# Fitting a minibinder to an Acinetobacter AraC/XylS-type domain

How can a small protein cover a greasy surface studded with charges? The helices at this site, on an Acinetobacter HTH araC/xylS-type domain-containing protein, present methionines, leucines and aromatic rings beside arginines and acidic residues. A binder has to bury the nonpolar parts without stranding the polar ones.

Target sequence: MDFIELRLDYLHQHPADQSSLQQLAERVNLTERTLARYSQKELGMSLHEWRQRLKVMQAMSLLNAAHSVESIAFDLGYANASAFINMFKRWMGSTPDQFRKRYTVNE

Starting binder: MEILRRYVKLFLSFAGLDSEEAYRLVKKLIEEGKEKEGEKIFEEAYEKIKKKPYYRKMGPVFEENYKILLKVFRQVVKELR

Predicted starting complex, target first:
Amino acid sequence: MDFIELRLDYLHQHPADQSSLQQLAERVNLTERTLARYSQKELGMSLHEWRQRLKVMQAMSLLNAAHSVESIAFDLGYANASAFINMFKRWMGSTPDQFRKRYTVNE
Amino acid sequence: MEILRRYVKLFLSFAGLDSEEAYRLVKKLIEEGKEKEGEKIFEEAYEKIKKKPYYRKMGPVFEENYKILLKVFRQVVKELR
Repeated sequence: MDFIELRLDYLHQHPADQSSLQQLAERVNLTERTLARYSQKELGMSLHEWRQRLKVMQAMSLLNAAHSVESIAFDLGYANASAFINMFKRWMGSTPDQFRKRYTVNE
Repeated sequence: MEILRRYVKLFLSFAGLDSEEAYRLVKKLIEEGKEKEGEKIFEEAYEKIKKKPYYRKMGPVFEENYKILLKVFRQVVKELR
């Protein structure tokens, strides 16, 4: 319980971390299968899916705080702004800049 | 509406809800002019998220996204008038 919670907090604090599920399981002395089972029980989804959804939510927060698209891409571990934009469009159906212009109150 | 659908599904998935069914209810409530009942769905989902073990350290991201979701919802409702 506590080590899975700490692991998720680590991923929140280090969104650029590219550790595989195997590497994360090794860090907490679990098999990959056991970590996946805990993730389904504790998160209701795979750890990979949870990480991806969390990245989108982190992007939303950064867009609302007027961060540049390039800065957001770097902070979230994307190779470039285009990779981030493609991910954001896949999840949200619009570009980050289009979303920010339409739905944020930051000036 | 597509952005709202995707964001509702994203946010509510953390609450363990059937996000597609929840979005269909939100859409119906918008169509019926019951926007405050739609917002209550988001509030209830957020209350469930607050009970997750990981909320203690990750709460600010979820709180910020709850507020942004309300902004998106209210903008969509305004555009449909």

The 81-residue binder meets the target with helix 1, helix 4 and the loop preceding helix 4. All structures and binding effects here are computed rather than measured, and may be mistaken. Residues belong to the binder unless labelled as the target's.

## Variant 1

R6Y, Y7W, S13M and Y54G render the binder far less potent in predicted binding than the start. In helix 1, W7 gains target F99, but Y6 and M13 give up hydrogen bonds to the target's backbone and R53, respectively. In the loop, G54 makes a backbone hydrogen bond to target E5 but abandons packing on target L8, L43 and W50, which may be costly.

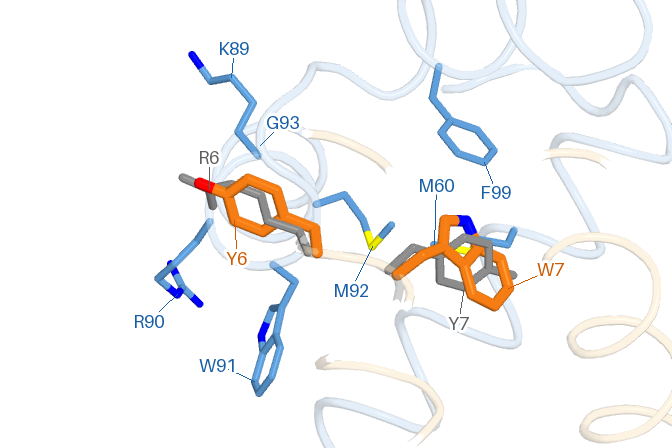
R6Y and Y7W near target M60, W91 and M92, with old side chains gray, new ones orange and target residues blue. These views use one predicted model apiece and draw its polar contacts as dashes; the discussion ignores those that don't recur across predictions.

## Variant 2

Built from the start, the I3V, Y7F, Y54V, M58L variant is predicted to be the stronger binder. V3 adds target M92, while F7 and L58 keep their predecessors' partners. V54 retains target L8, and Y55 now packs on target L8 and L43 and hydrogen-bonds to target W50. Shrinking residue 54 may make room for its neighbor. All four substitutions carry forward as the best design so far.

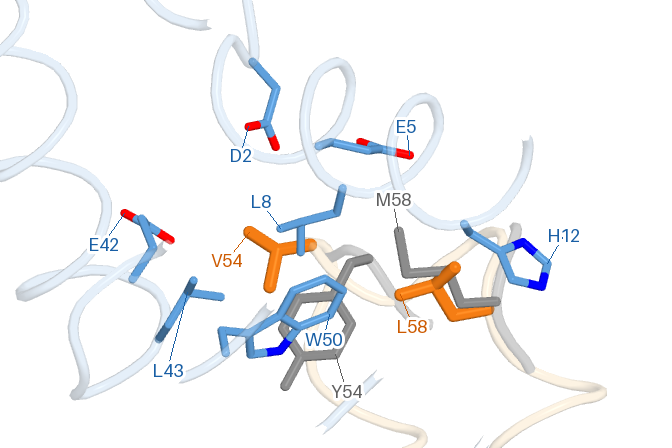
M58L and Y54V with target L8, H12, E42 and W50.

## Variant 3

The set Y55F, I68W, K71M and E79H is computed to underperform the best design so far by a wide margin. Without a hydroxyl, F55 cannot hydrogen-bond to target W50, and it also leaves target L8 and L43. In helix 4, W68 adds target L63, but M71 and H79 forfeit salt bridges to target E107 and R102. The added packing apparently cannot cover these losses.

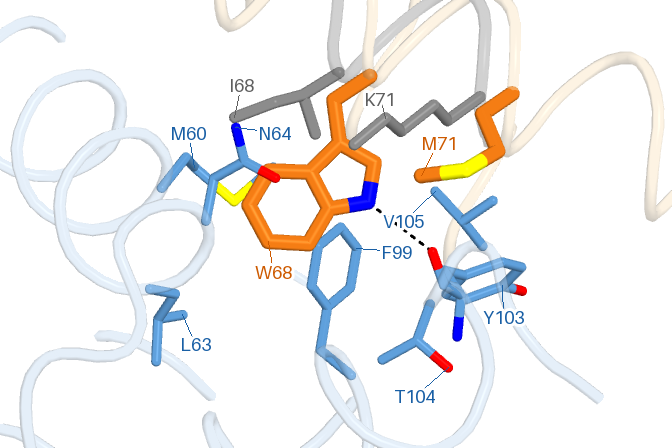
I68W and K71M with target M60, N64, F99 and Y103.

## Variant 4

The F7M, V54M, R56K, I68N variant is predicted to bind much less strongly. Both methionines keep the old contacts. K56, though still positive, loses the salt bridge to target E5. N68 only grazes the surface where isoleucine covered target M60, N64 and F99, suggesting that a small amide suits this largely nonpolar patch poorly.

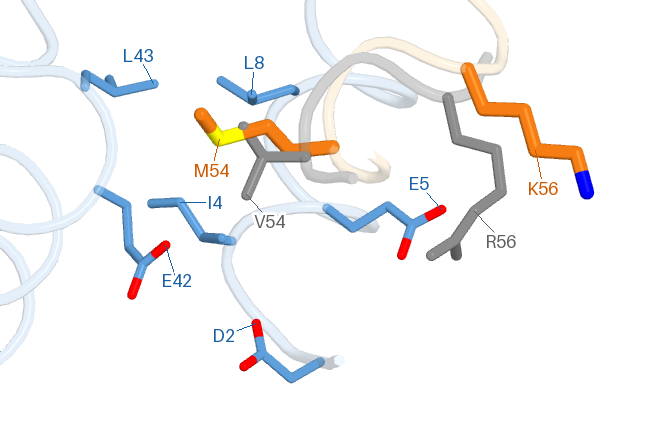
V54M and R56K with target E5, L8 and E42.

## Variant 5

With L10M, Y55F, R56H and V72L, the modelled binder appears to hold the target far less tightly. Neither F55 nor H56 keeps a steady contact, so the loop loses its links to target W50 and E5 at those positions. M10 trades target W91 for M57, and L72 slips off target F99. The loosened loop is a plausible cause.

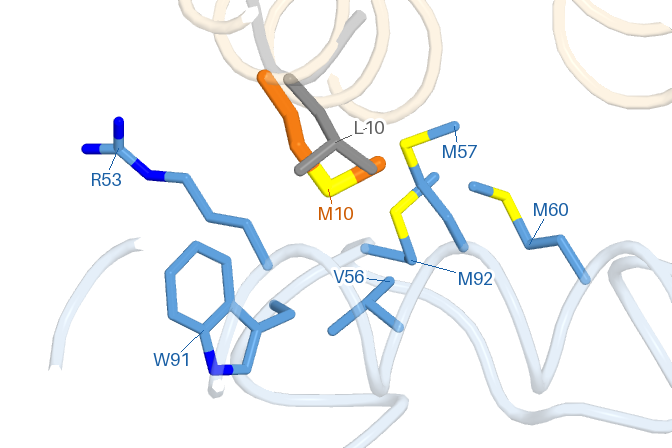
L10M with target R53, V56, M57 and W91.

## Variant 6

In the E2Q, F14H, L58F, F62I variant, predicted recognition of the target is poorer. Residue 2 stays peripheral, and I62 still touches target M57. The smaller, more polar H14 loses the packing F14 made on target W50 and R53. F58 exchanges target L8 for L54 while Y55 leaves target L8 and L43, so a ring at 58 may disturb the loop.

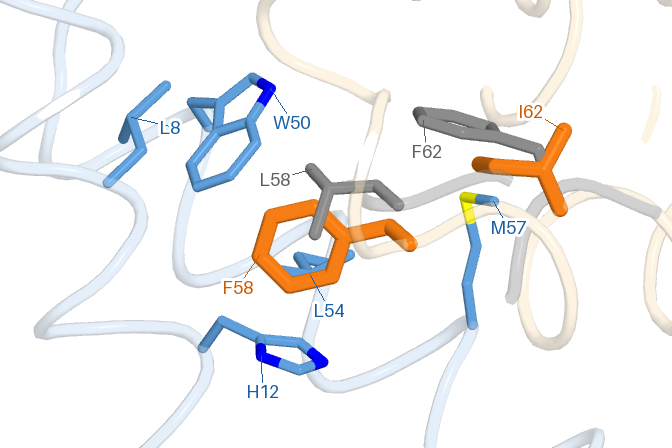
L58F and F62I with target H12, W50, L54 and M57.

## Variant 7

R6K, L10A, K57P and N65K sharply lower the binder's predicted potency. No reliable bound arrangement emerges, so only the old contacts offer clues. Alanine removes most of a side chain that lay against target R53, V56 and W91. Proline cannot salt-bridge to target D9, and lysine replaces an amide that hydrogen-bonded to target S61 and the backbone of target M57.

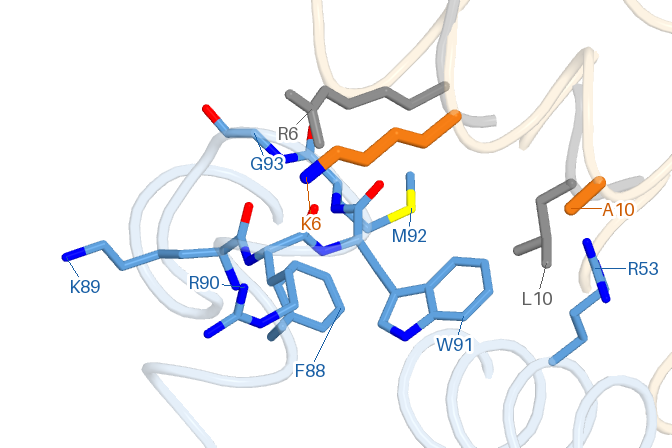
R6K and L10A overlaid on the earlier design's pose, near target R53, W91 and M92.

## Variant 8

The R6Q, F14E, L58Y variant is modelled as much the weaker binder. E14 hardly reaches target W50, R53 and M57, and its carboxylate is probably a poor replacement for a ring there. Q6 loses the hydrogen bond to the target's R90 backbone. Y58 gains one to the target's H12 backbone, but Y55 loses its own to target W50.

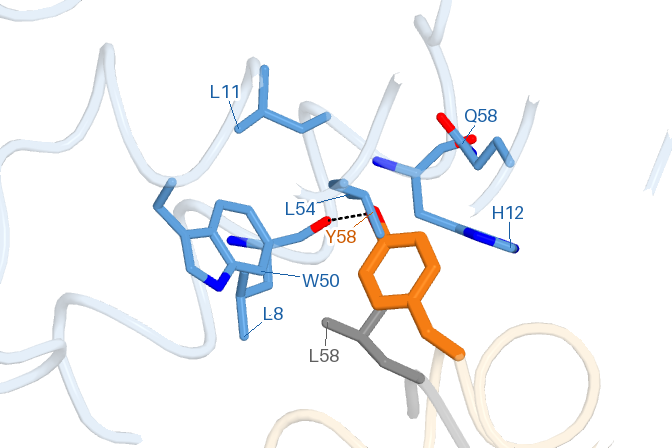
L58Y with target L8, H12 and L54.

## Variant 9

Together, R6L, V61L and E63K outperform the best design so far in predicted binding. L6 gives up the backbone hydrogen bond to target R90 but still packs on target W91 and M92, nonpolar partners well suited to leucine. L61 keeps target M57 and Q58, perhaps covering them more fully, and K63 makes no steady contact. Credit cannot be divided, and all three carry forward into the new best design so far.

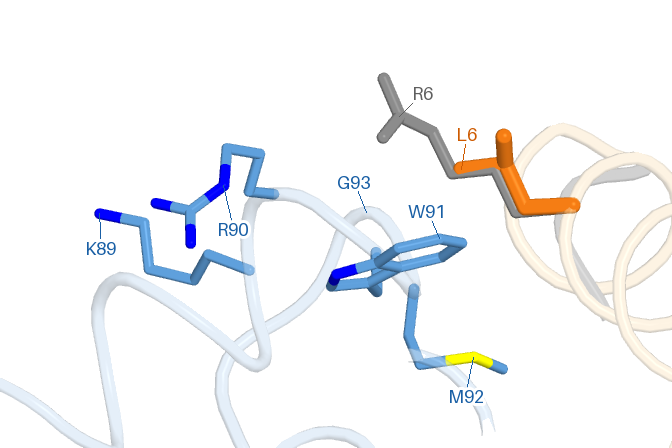
R6L with target R90, W91 and M92.

## Variant 10

The L29A, E64T, Q75V, V76T variant is expected to bind about as strongly, and is not kept. Positions 29 and 76 have no steady target contact before or after. T64 loses a hydrogen bond to target S61 but still packs there, and V75 keeps target Y103. That bond appears dispensable.

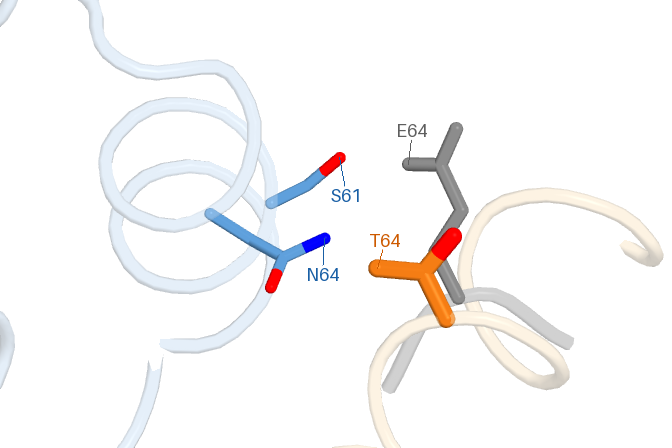
E64T with target S61 and N64.

## Variant 11

With F7N, L10I, F14Y and E79M, predicted binding is far looser. Y14 adds hydrogen bonds to the target's backbone, but N7 loses target M92, I10 loses target R53 and W91, and M79 cannot salt-bridge to target R102. Thinner packing along helix 1 may outweigh the new bonds.

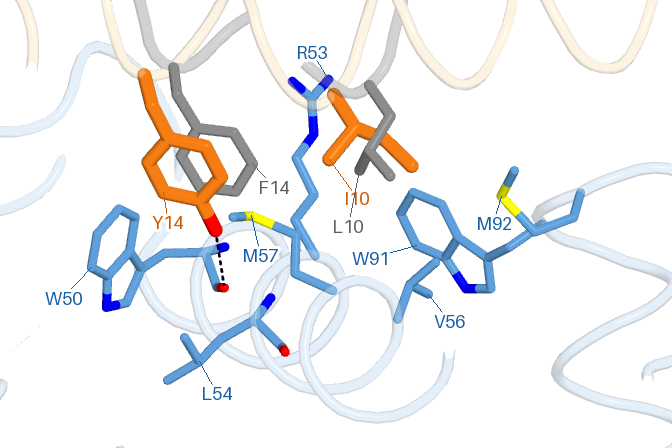
F14Y and L10I with target W50, R53, V56 and M57.

## Variant 12

In the L12F, R24E, Q75E variant, computed recognition is essentially intact, and the best design so far stays. Positions 12 and 24 make no steady target contact, which probably explains their tolerance. E75 packs on target Y103 as glutamine did.

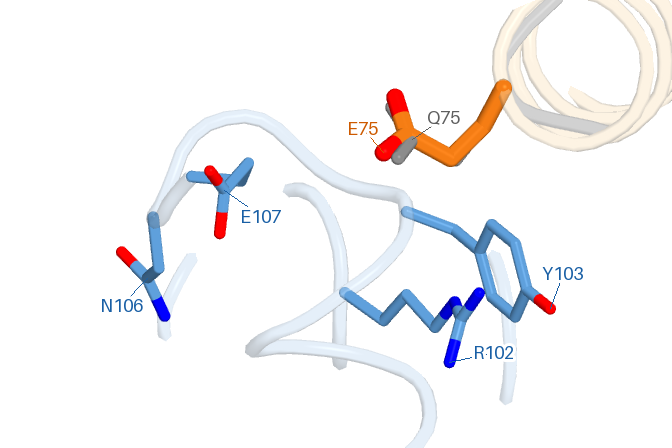
Q75E with target R102 and Y103.

## Variant 13

L10V, F14M, Q75G and V76I leave predicted potency about the same, and are not adopted. V10 and M14 preserve all their predecessors' partners, including target W91 and W50, so position 14 apparently need not be aromatic. G75 lets go of target Y103, which I76 only brushes, without evident cost.

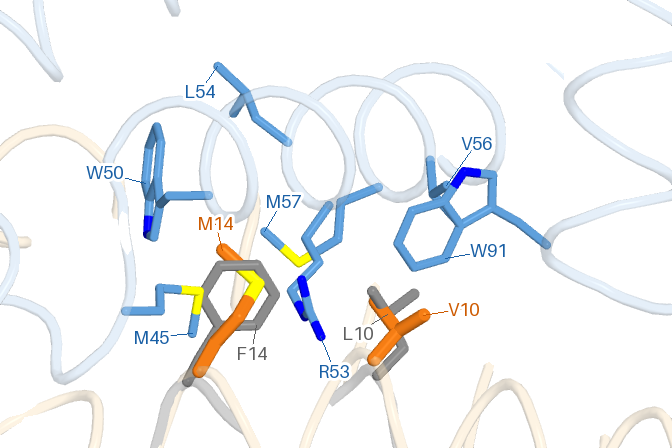
F14M and L10V with target W50, R53, M57 and W91.

## Variant 14

The L6F, F7Y, S13L, Q75D variant is a far weaker binder by prediction. F6 adds target V56, but Y7 loses target M92 and L10 loses target W91, hinting at crowding along helix 1. L13 swaps the hydrogen bond to target R53 for packing on target M45, and D75 scarcely reaches target Y103.

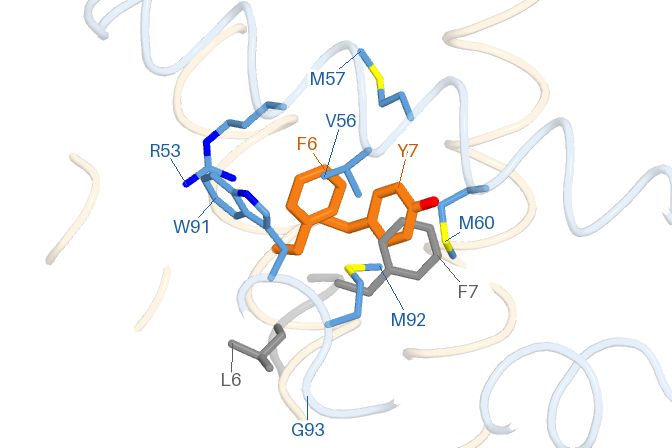
L6F and F7Y with target V56, M60, W91 and M92.

## Variant 15

V54I, L58M and Q75L are computed to underperform the best design so far. M58 adds target L8, and L75 adds target R102. However, I54 only skims the area where valine packed on target I4, E5, L8 and L43, and Y55 loses the last two. Even conservative changes seem able to unseat this loop.

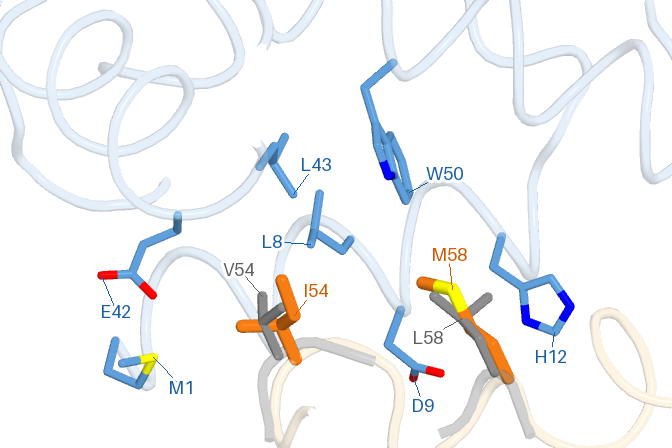
V54I and L58M with target L8, H12, L43 and W50.

## Variant 16

The L10F, F14L, L58A variant is expected to bind far less strongly. The complex cannot be modelled with confidence, leaving the cause uncertain. A ring may crowd the site L10 occupied by target V56 and W91, while shrinking residues 14 and 58 could uncover target W50.

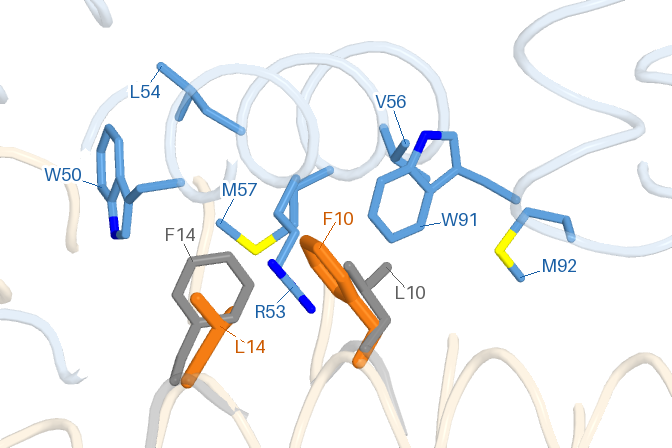
L10F and F14L superimposed on the earlier design's pose, near target W50, V56 and W91.

## Variant 17

With V3A, Y55F, L61P and K78A, the binder is predicted to grip much less tightly. A3 loses target M92, and F55 again lacks the hydrogen bond to target W50. P61 leaves target M57 and Q58 for H12, and proline may distort helix 4. Position 78 has no steady contact either way.

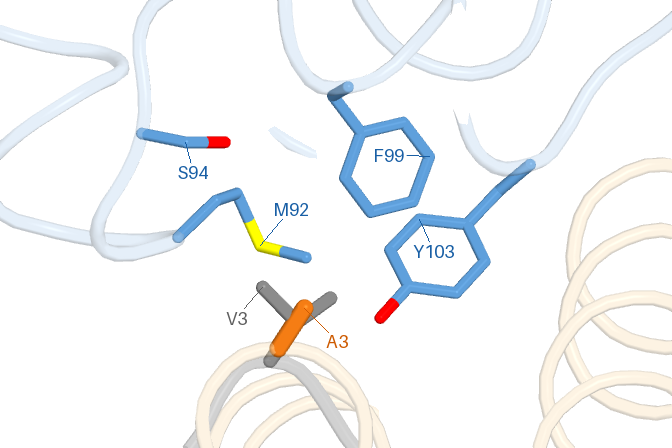
V3A with target M92, F99 and Y103.

## Variant 18

In the L10E, F14I, N65V, E79A variant, modelled recognition is far poorer. E10 forms a salt bridge with target R53 but leaves target V56, and S13 loses its hydrogen bond to that arginine. I14 loses target W50, V65 the bond to the target's M57 backbone, and A79 the bridge to target R102. One new charge pair apparently cannot compensate.

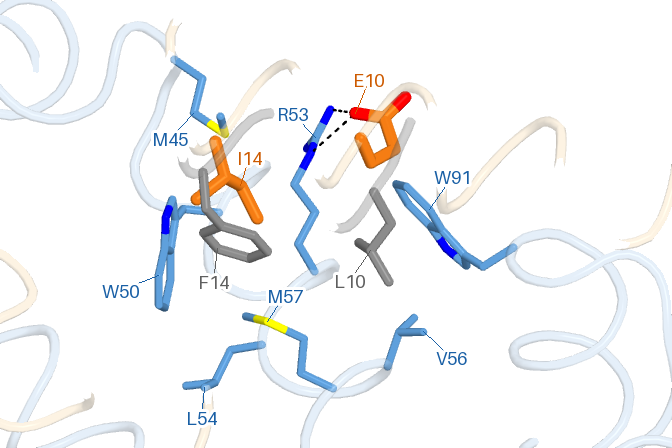
F14I and L10E with target W50, R53, V56 and W91.

## The resulting design

Variant 9 is the best overall, with a confidently modelled interface and better predicted binding than the start. It carries I3V, R6L, Y7F, Y54V, M58L, V61L and E63K.

Final binder: MEVLRLFVKLFLSFAGLDSEEAYRLVKKLIEEGKEKEGEKIFEEAYEKIKKKPVYRKLGPLFKENYKILLKVFRQVVKELR

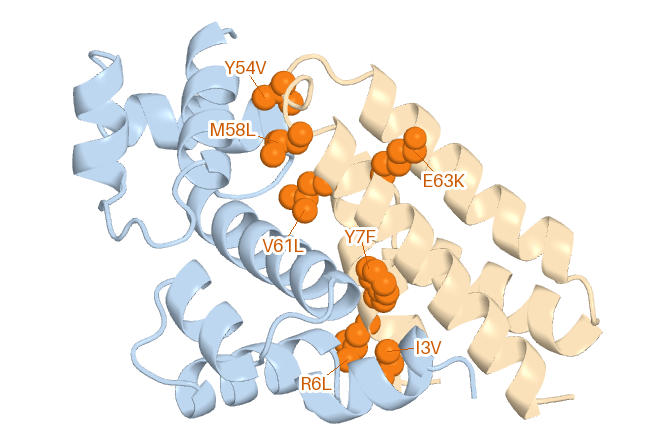
The final complex, with the target pale blue, the binder pale orange and side chains that differ from the start as orange spheres.

## What this target wants

Because substitutions came in groups, these preferences are inferences. In helix 1, the predictions favor a nonpolar stripe: V3, L6 and F7 around target M92, leucine or valine at 10 against target V56 and W91, and phenylalanine or methionine at 14 against target W50 and M57. S13 supplies a hydrogen bond to target R53.

In the loop, they favor compact V54 and aliphatic L58 around Y55, whose hydroxyl bonds to target W50. Every variant containing Y55F is predicted to bind far worse. R56 and K57 pair with target E5 and D9.

In helix 4, they favor nonpolar L61, F62, I68 and V72 along target M57, M60 and F99, with N65 bonding to the target's backbone and E79 pairing with target R102. Positions 64, 75 and 76 look tolerant.

The predictions argue against polar replacements at 7, 10, 14 and 68, rings at 58, proline at 57 or 61, and new contacts bought by dislodging Y55.